# Side-chain replacements in a minibinder against a Streptomyces DUF6924 protein

The target was a DUF6924 domain-containing protein from Streptomyces, and the sequence used may represent a single domain of it.

Target sequence: MSMRLPDAPYGLVIRTNRTDNDAWETVVGLIHAGIAELAELYPGQEPHPLLTFVDDPGFYELSPDQARVLIDEDQDWEQHGTVFLADFETMTAPGRTLLAVTGHSGDDDAGARWYFRLRPAAVGQVHLALSTKMSFAEFVEDVGDDGVYRY

Starting binder, a 93-residue minibinder: MSLEEKFLERIRKYRKSGDRLAYLILLVAGYHLKEYLEKVGRDYDKEESKEYFDEMVEAMEEAAEGIEDPEVRRKLLEDIKELREEMYEYVEQ

Modelled complex:
């Protein structure tokens, strides 16, 4: 049976590095803190879950290219058209940046960049923006020389 | 121009100007609007939709009080007022 993205609601944050459960929990906490900041801007409504956090060994060592294939095969392109990978850099580097990866439906130009890094605190807002029909390319335009989106 | 597109136009404006809090206020509200419109479709209850839109406007206005720059706050409040008119127009059709 071929691998598929989980049939889960909301956007996906997928752990792809096995080495540090405490780092994973830290990253999840930082992402939740960013979502909590967004919820404060709409206090009459409780924050909806925006993201499903996936810690399944079947996704350990998943490459960005492999993730892109899974995105292309997924039926929920609105929620899963871009996924967020918590990879080796996420688990081990001080910035704990995640890799945002988009499928071909989010990439209209040959050679256009289809991934960028972002801080855990930005994952929620970027997912929201993509859900309101901002394009993936708009974020790629704003990454720094190090490939990190910091807006 | 759809109601969602009117929000997005203003979201892009504040993102480009670097007014991060104004951008996020509109982004969050725009997302909730999109989710609401998808949920109710064309079988909405007029009174319930008016109440939902009133709550959304109140939330945006309350969050706008956190904006330190009074010119940005004034501009955002004017945008919210315009969006409120558009939301009420949507309910009337």
């Amino acid at each position: 049976m071929s691998m598929r993205l989980p049939d889960a609601p909301y956007g996906l944050v997928i752990r792809t590095n096995r080495t540090d459960n405490d780092a994973w929990e830290t990253v999840v906490g930082l992402i939740h803190a960013g979502i909590a900041e967004l919820a404060e801007l709409y206090p009459g409504q409780e924050p909806h879950p925006l993201l499903t956090f996936v810690d399944d060994p079947g996704f350990y060592e998943l490459s960005p290219d492999q993730a892109r294939v899974l995105i292309d095969e997924d039926q929920d392109w609105e929620q899963h058209g871009t996924v967020f990978l918590a990879d080796f850099e996420t688990m081990t580097a001080p910035g704990r940046t995640l890799l945002a990866v988009t499928g071909h439906s989010g990439d209209d130009d040959a050679g256009a960049r289809w991934y960028f890094r972002l801080r855990p605190a930005a994952v929620g807002q970027v997912h929201l923006a993509l859900s309101t029909k901002m394009s993936f390319a708009e974020f790629v335009e704003d990454v720094g020389d190090d490939g990190v989106y910091r807006y | 121009m759809s109601l969602e597109e009117k929000f997005l136009e203003r979201i892009r404006k504040y993102r480009k100007s670097g007014d991060r809090l104004a951008y996020l206020i509109l982004l969050v509200a725009g997302y909730h609007l999109k989710e609401y419109l998808e949920k109710v479709g064309r079988d909405y209850d007029k009174e319930e939709s008016k109440e939902y839109f009133d709550e959304m406007v109140e939330a945006m206005e309350e969050a706008a009080e956190g904006i330190e720059d009074p010119e940005v706050r004034r501009k955002l409040l004017e945008d919210i007022k315009e969006l409120r008119e558009e939301m009420y127009e949507y309910v009337e059709q």

The site on the target included the helical residues Leu38, Leu41, Glu78, Gln125, Leu128, Ala129, Thr132, Glu138, Phe139 and Asp142, and the loop residues Tyr42, His48, Leu50, Lys133, Met134, Tyr149 and Tyr151. The binder laid its second helix across this surface, flanked by helices 1 and 3. Each design made one replacement in the running best, initially the starting binder, and was compared with it. All structures and outcomes described here came from prediction, and none from experiment.

## Helices 1 and 2 and the loop between them

H32Y left predicted binding unchanged. In helix 2 of the binder, His32 had rested against target Tyr42. Tyrosine kept that contact and also reached target Gln45, but the wider coverage brought no evident benefit, and histidine was retained.

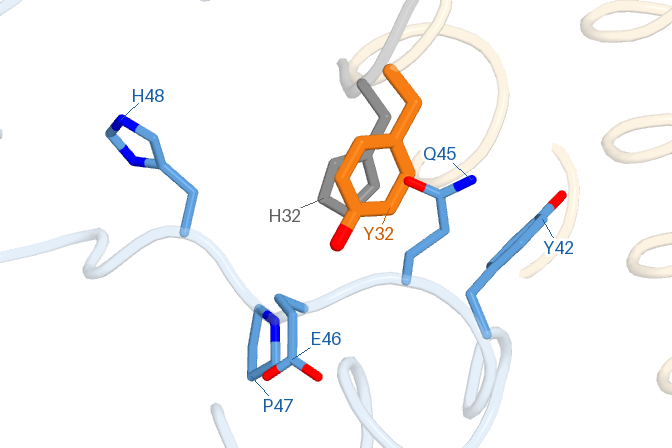
H32Y beside target Tyr42, Gln45 and His48, with the old side chain in gray, the new one in orange and target residues in blue. These views use one predicted model apiece and draw its polar contacts as dashes; the text counts only contacts that most of the models share.

With L8A, predicted binding was also unchanged. Leu8, in binder helix 1, had only grazed target Thr132, Lys133 and Met134. Alanine packed against Lys133, as now did binder Glu4 and Glu5, while binder Ile11 met target Met134. Binder Tyr23 and Ala63 lost their contacts with target Tyr151 and Leu41, respectively. The neighbors may have compensated for the smaller side chain, and the replacement was not kept.

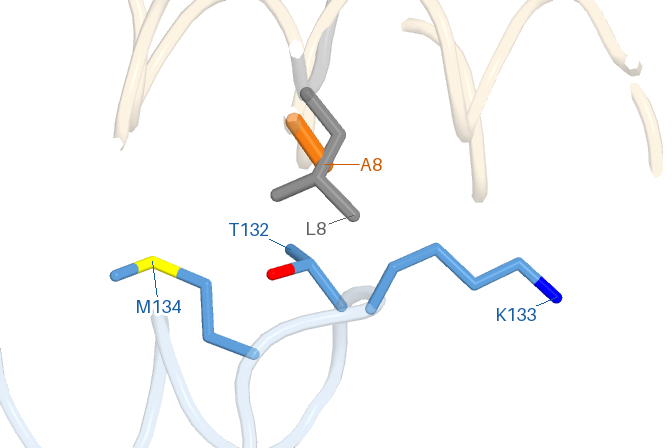
L8A with target Thr132, Lys133 and Met134.

G18I was predicted to impair binding severely and was rejected. Gly18, in the loop between binder helices 1 and 2, had lightly touched target Tyr151, whereas isoleucine made no stable contact. Binder Arg15 lost its packing and backbone hydrogen bond with Tyr151, and binder Ala63 left target Leu41. These losses did not clearly account for so large an effect. Glycine can adopt backbone angles that are unfavorable for a β-branched residue, so isoleucine may have strained the loop.

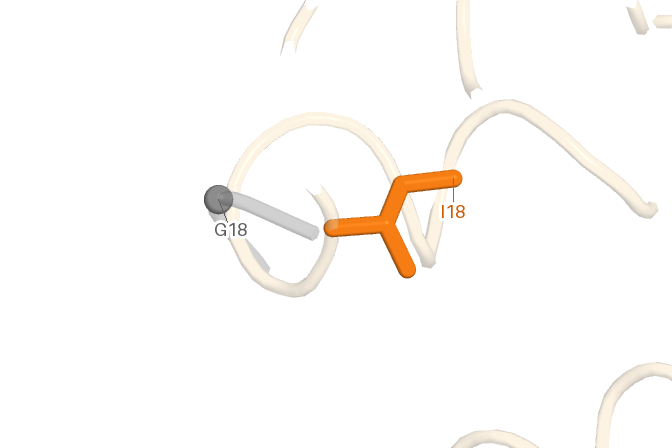
G18I, with the old binder laid onto the new pose and no target residue near enough to draw.

G30H made no appreciable difference to predicted binding. Gly30, in binder helix 2, had been in marginal contact with target Thr132. Histidine packed against that threonine, and binder Glu4 gained a contact with target Lys133. There appeared to be room for a ring here but little reward for adding one, so glycine stayed.

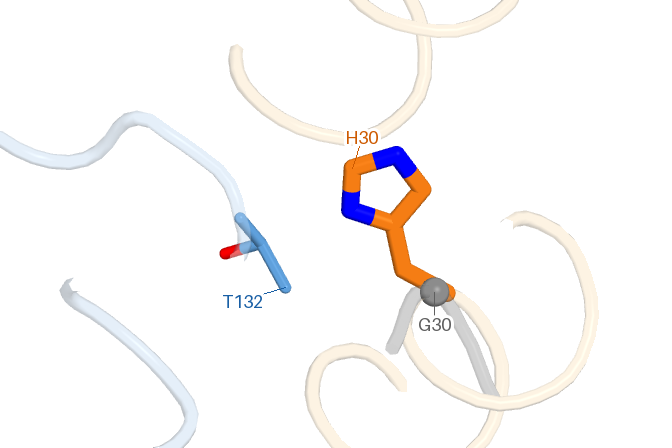
G30H next to target Thr132.

## Helices 2 and 3 along the target's Leu41 to Leu50 stretch

Predicted binding was unchanged by M56L. Met56 had reached from binder helix 3 to target Tyr42, and the shorter leucine held no lasting contact. The backbone of binder Ile25 gained a hydrogen bond to Tyr42, while binder Leu21 and Ala63 separated from target Leu41. The methionine contact therefore seemed dispensable, although the running best kept it.

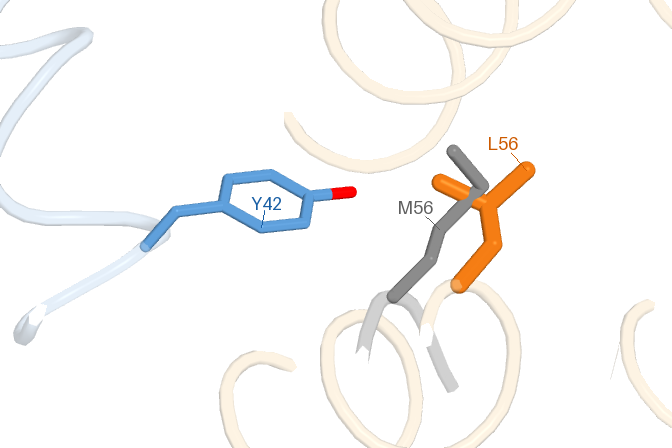
M56L and target Tyr42.

Y31R likewise left predicted binding about where it was. Tyr31, in binder helix 2, had covered target Leu50, Leu128, Ser131 and Thr132. Arginine lay against both leucines and target His48. Its long aliphatic segment probably stood in for part of the ring, suggesting that aromaticity was not essential here. Tyrosine was retained.

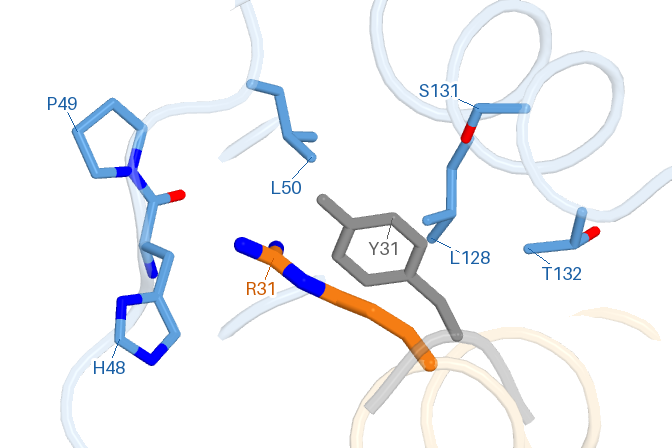
Y31R among target His48, Leu50, Leu128, Ser131 and Thr132.

For Y52L, predicted binding was unchanged. Both tyrosine and leucine at this position in binder helix 3 merely brushed target Tyr42, consistent with a peripheral role. A salt bridge appeared elsewhere, between binder Glu4 and target Lys133, without a net gain, and the design was set aside.

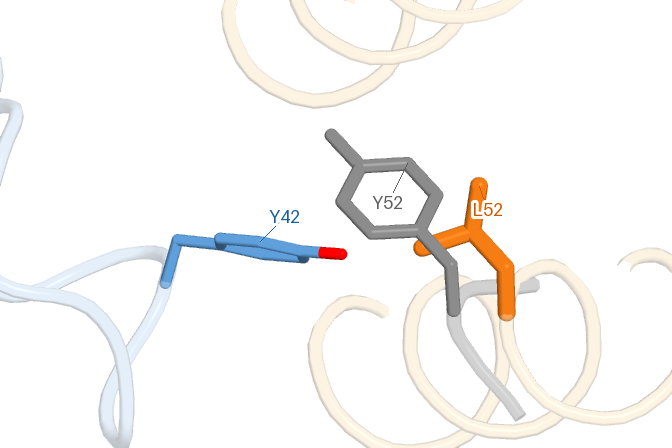
Y52L near target Tyr42.

L21E was predicted neither to improve nor to impair binding. Leu21, early in binder helix 2, had packed against target Leu41, which glutamate scarcely reached. Binder Leu24 took up contact with Leu41 as binder Ala63 lost it, and binder Ala29 and Met60 replaced Met56 against target Tyr42. This redistribution may explain why exchanging a hydrophobic residue for a charged one was tolerated. Leucine remained in place.

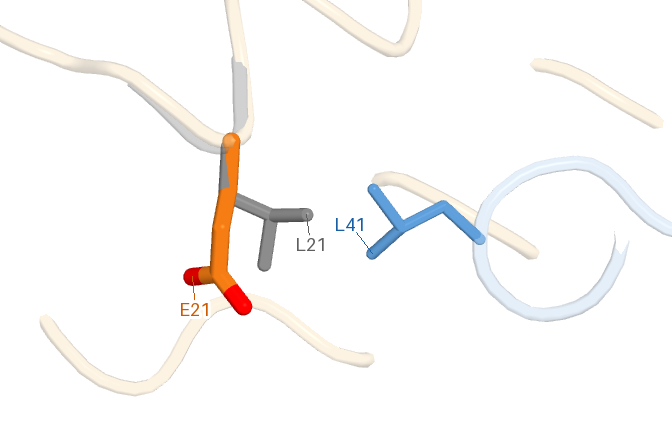
L21E beside target Leu41.

## The ends of helix 2 and the flank of helix 3

R20Q was predicted to improve binding and became the running best. At the start of binder helix 2, Arg20 had made only glancing contact with target Gln125 and Tyr151. Glutamine formed a hydrogen bond to Gln125 and packed against Tyr151, and binder Arg12 added packing against target Glu138. The shorter, neutral amide, able both to donate and to accept hydrogen bonds, seemed to fit this uncharged pair better. Binder Arg15 and Tyr23 gave up their contacts with Tyr151, so the loss of those Arg15 contacts was unlikely to be the whole explanation for G18I.

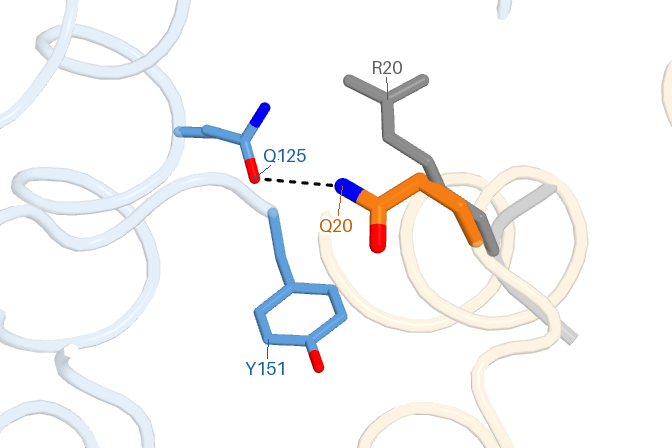
R20Q with target Gln125 and Tyr151.

A59R left predicted binding unchanged. Ala59, in binder helix 3, had touched only target Tyr42. Arginine extended the packing to target Pro43 and Gln45 and formed hydrogen bonds to Gln45 and to the backbone of target Pro43 and Gly44. Binder Leu24 and Ala29 also met target Leu41 and Tyr42, respectively. The cost of desolvating and ordering a flexible, charged side chain may have offset these additions, and alanine was kept.

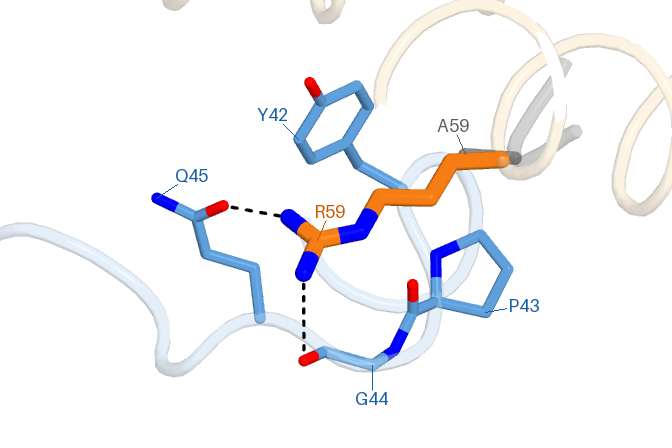
A59R along target Tyr42, Pro43, Gly44 and Gln45.

After E35V, predicted binding was much the same. Glu35, toward the far end of binder helix 2, had sat near the like charge of target Glu78. Valine removed that pairing but found no stable partner, and binder Tyr31 lost contact with target Ser131. Any repulsion had probably been weak, and the replacement was not carried forward.

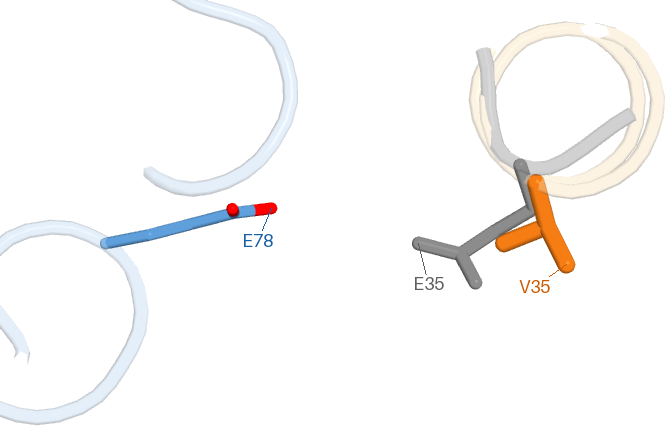
E35V and target Glu78.

## Helix 2 against the target's Gln125 to Thr132 stretch

L27Y sharply reduced predicted binding and was discarded. Leu27, in binder helix 2, had nestled against target Leu128 and Ala129. With tyrosine, the complex could not be modelled with confidence, so no new contacts could be assigned. A plausible reading was that this close-fitting hydrophobic spot could not accommodate a longer, rigid ring ending in a hydroxyl group.

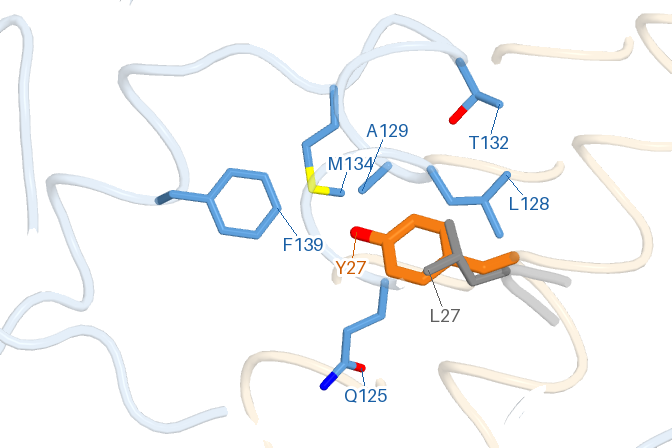
L27Y with target Gln125, Leu128, Ala129, Thr132, Met134 and Phe139.

L24T was predicted to impair binding greatly. One helical turn before Leu27, binder Leu24 had packed against target Leu38 and Gln125. Threonine instead touched target Leu41 and hydrogen-bonded to Gln125. Binder Tyr23 also met Gln125, the backbone of binder Ile25 bonded to target Tyr42, and binder Tyr31 bonded to target His48, while binder Met56 left Tyr42. The new polar contacts apparently could not make up for the lost hydrophobic bulk, and threonine's weaker helix preference may have contributed. Leucine was retained.

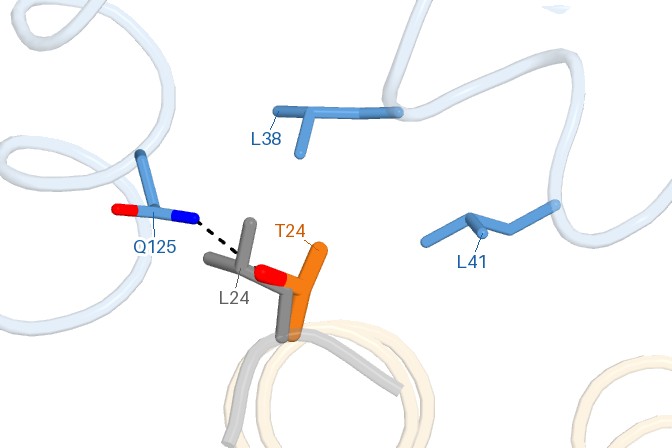
L24T among target Leu38, Leu41 and Gln125.

## Helix 1, the adjoining loop and the far end of helix 2

R15Y improved predicted binding and joined R20Q in the running best. Arg15, in binder helix 1, had packed against target Met134 and Phe139, with a hydrogen bond to the backbone of target Glu138 and a salt bridge to target Asp142. Tyrosine preserved the packing, extended it to target Tyr149, and formed hydrogen bonds to Asp142 and Tyr149. A ring tipped with a hydroxyl seemed to suit this hydrophobic patch with a polar rim better than a positive charge did.

The surrounding contacts shifted as well. Binder Arg12 bonded to the backbone of target Lys133, and binder Tyr23 and Leu27 gained packing with target Met134 and Thr132, respectively. Binder Leu21 left target Leu41, binder Tyr31 left target Ser131, and binder Gln20 lost its hydrogen bond to target Gln125, which was thus not required for the improvement.

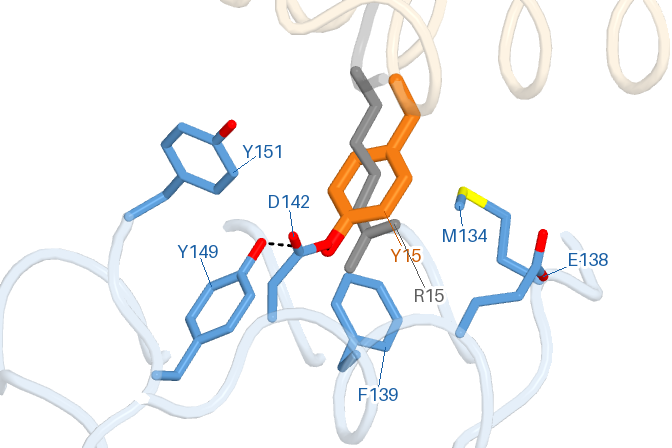
R15Y with target Met134, Glu138, Phe139, Asp142, Tyr149 and Tyr151.

D19N had no clear effect on predicted binding. Neither aspartate nor asparagine at this binder loop position held a stable contact with the target, so the charge probably mattered little. Binder Leu27 lost its contact with target Thr132, and the design was not adopted.

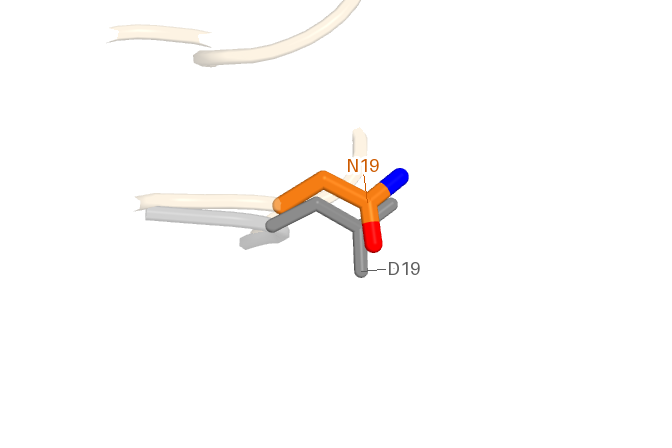
D19N, with no target residue close enough to be shown.

With I11F, predicted binding was strongly reduced. Ile11, in binder helix 1, had packed against target Met134, and phenylalanine did too. However, binder Leu8 lost contact with Met134, and binder Arg12 lost both its hydrogen bond to the target Lys133 backbone and its packing against target Glu138. Binder Leu27 gained a contact with target Gln125. The larger ring may have wedged helix 1 away from the surface, and isoleucine was kept.

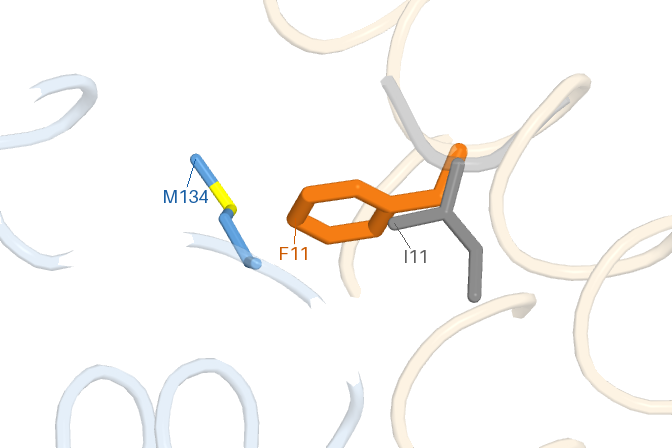
I11F against target Met134.

E35L left predicted binding unchanged. In this running best, Glu35 of binder helix 2 had only skimmed target His48, whereas leucine packed against it. As with valine, a hydrophobic side chain offered no advantage, suggesting that this position contributed little. Glutamate was retained.

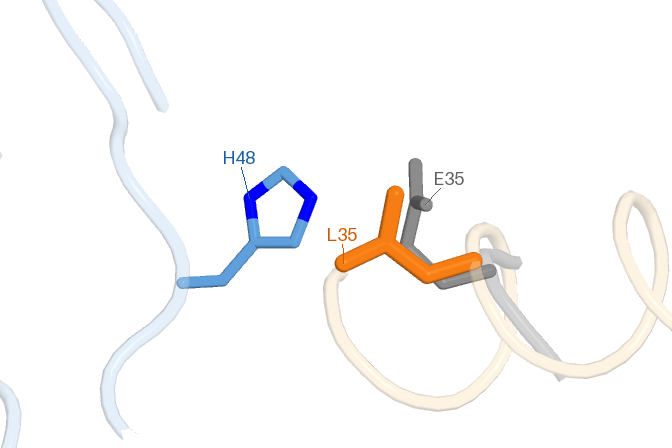
E35L beside target His48.

## The interface as a whole

The best design overall carried R15Y+R20Q. It was predicted to bind better than the starting binder, and its interface was modelled with confidence.

Final binder sequence: MSLEEKFLERIRKYYKSGDQLAYLILLVAGYHLKEYLEKVGRDYDKEESKEYFDEMVEAMEEAAEGIEDPEVRRKLLEDIKELREEMYEYVEQ

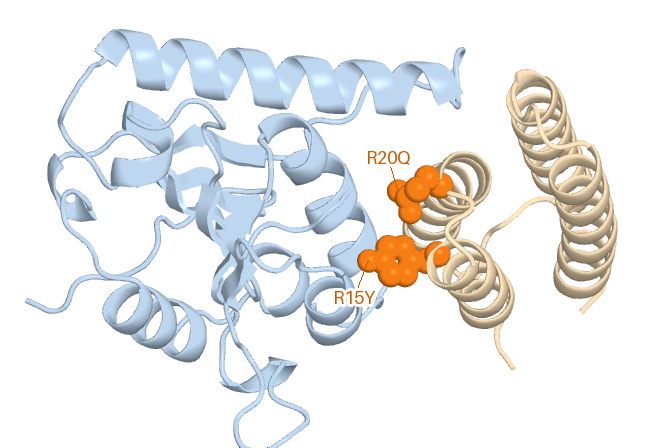
The final complex, with the target in pale blue, the binder in pale orange and the side chains that differ from the start as orange spheres.

The predictions favored a binder that anchored helix 2 with medium-sized aliphatic residues: Leu24 beside target Gln125, and Leu27 against target Leu128, Ala129 and Thr132. On helix 1, they favored Ile11 against target Met134, and Tyr15 covering target Met134, Phe139 and Tyr149 while hydrogen-bonding to Asp142 and Tyr149. Between these regions, they preferred neutral Gln20 to arginine beside target Tyr151, and glycine at loop position 18. Binder Arg12 paired with target Glu138, binder Lys34 paired with target Glu78, and binder Val28 packed against target Leu38 and Tyr42, but these positions were not varied.

The changes to avoid, according to the predictions, were large aromatic residues at binder positions 11 and 27, a small polar residue at 24 and a β-branched residue at 18. Binder positions 8, 19, 21, 30, 31, 32, 35, 52, 56 and 59 tolerated the replacements tried, but added contacts there did not improve predicted binding. Overall, the predictions favored a close fit along the target surface from Gln125 to Tyr151 over further contacts around target Tyr42 and His48.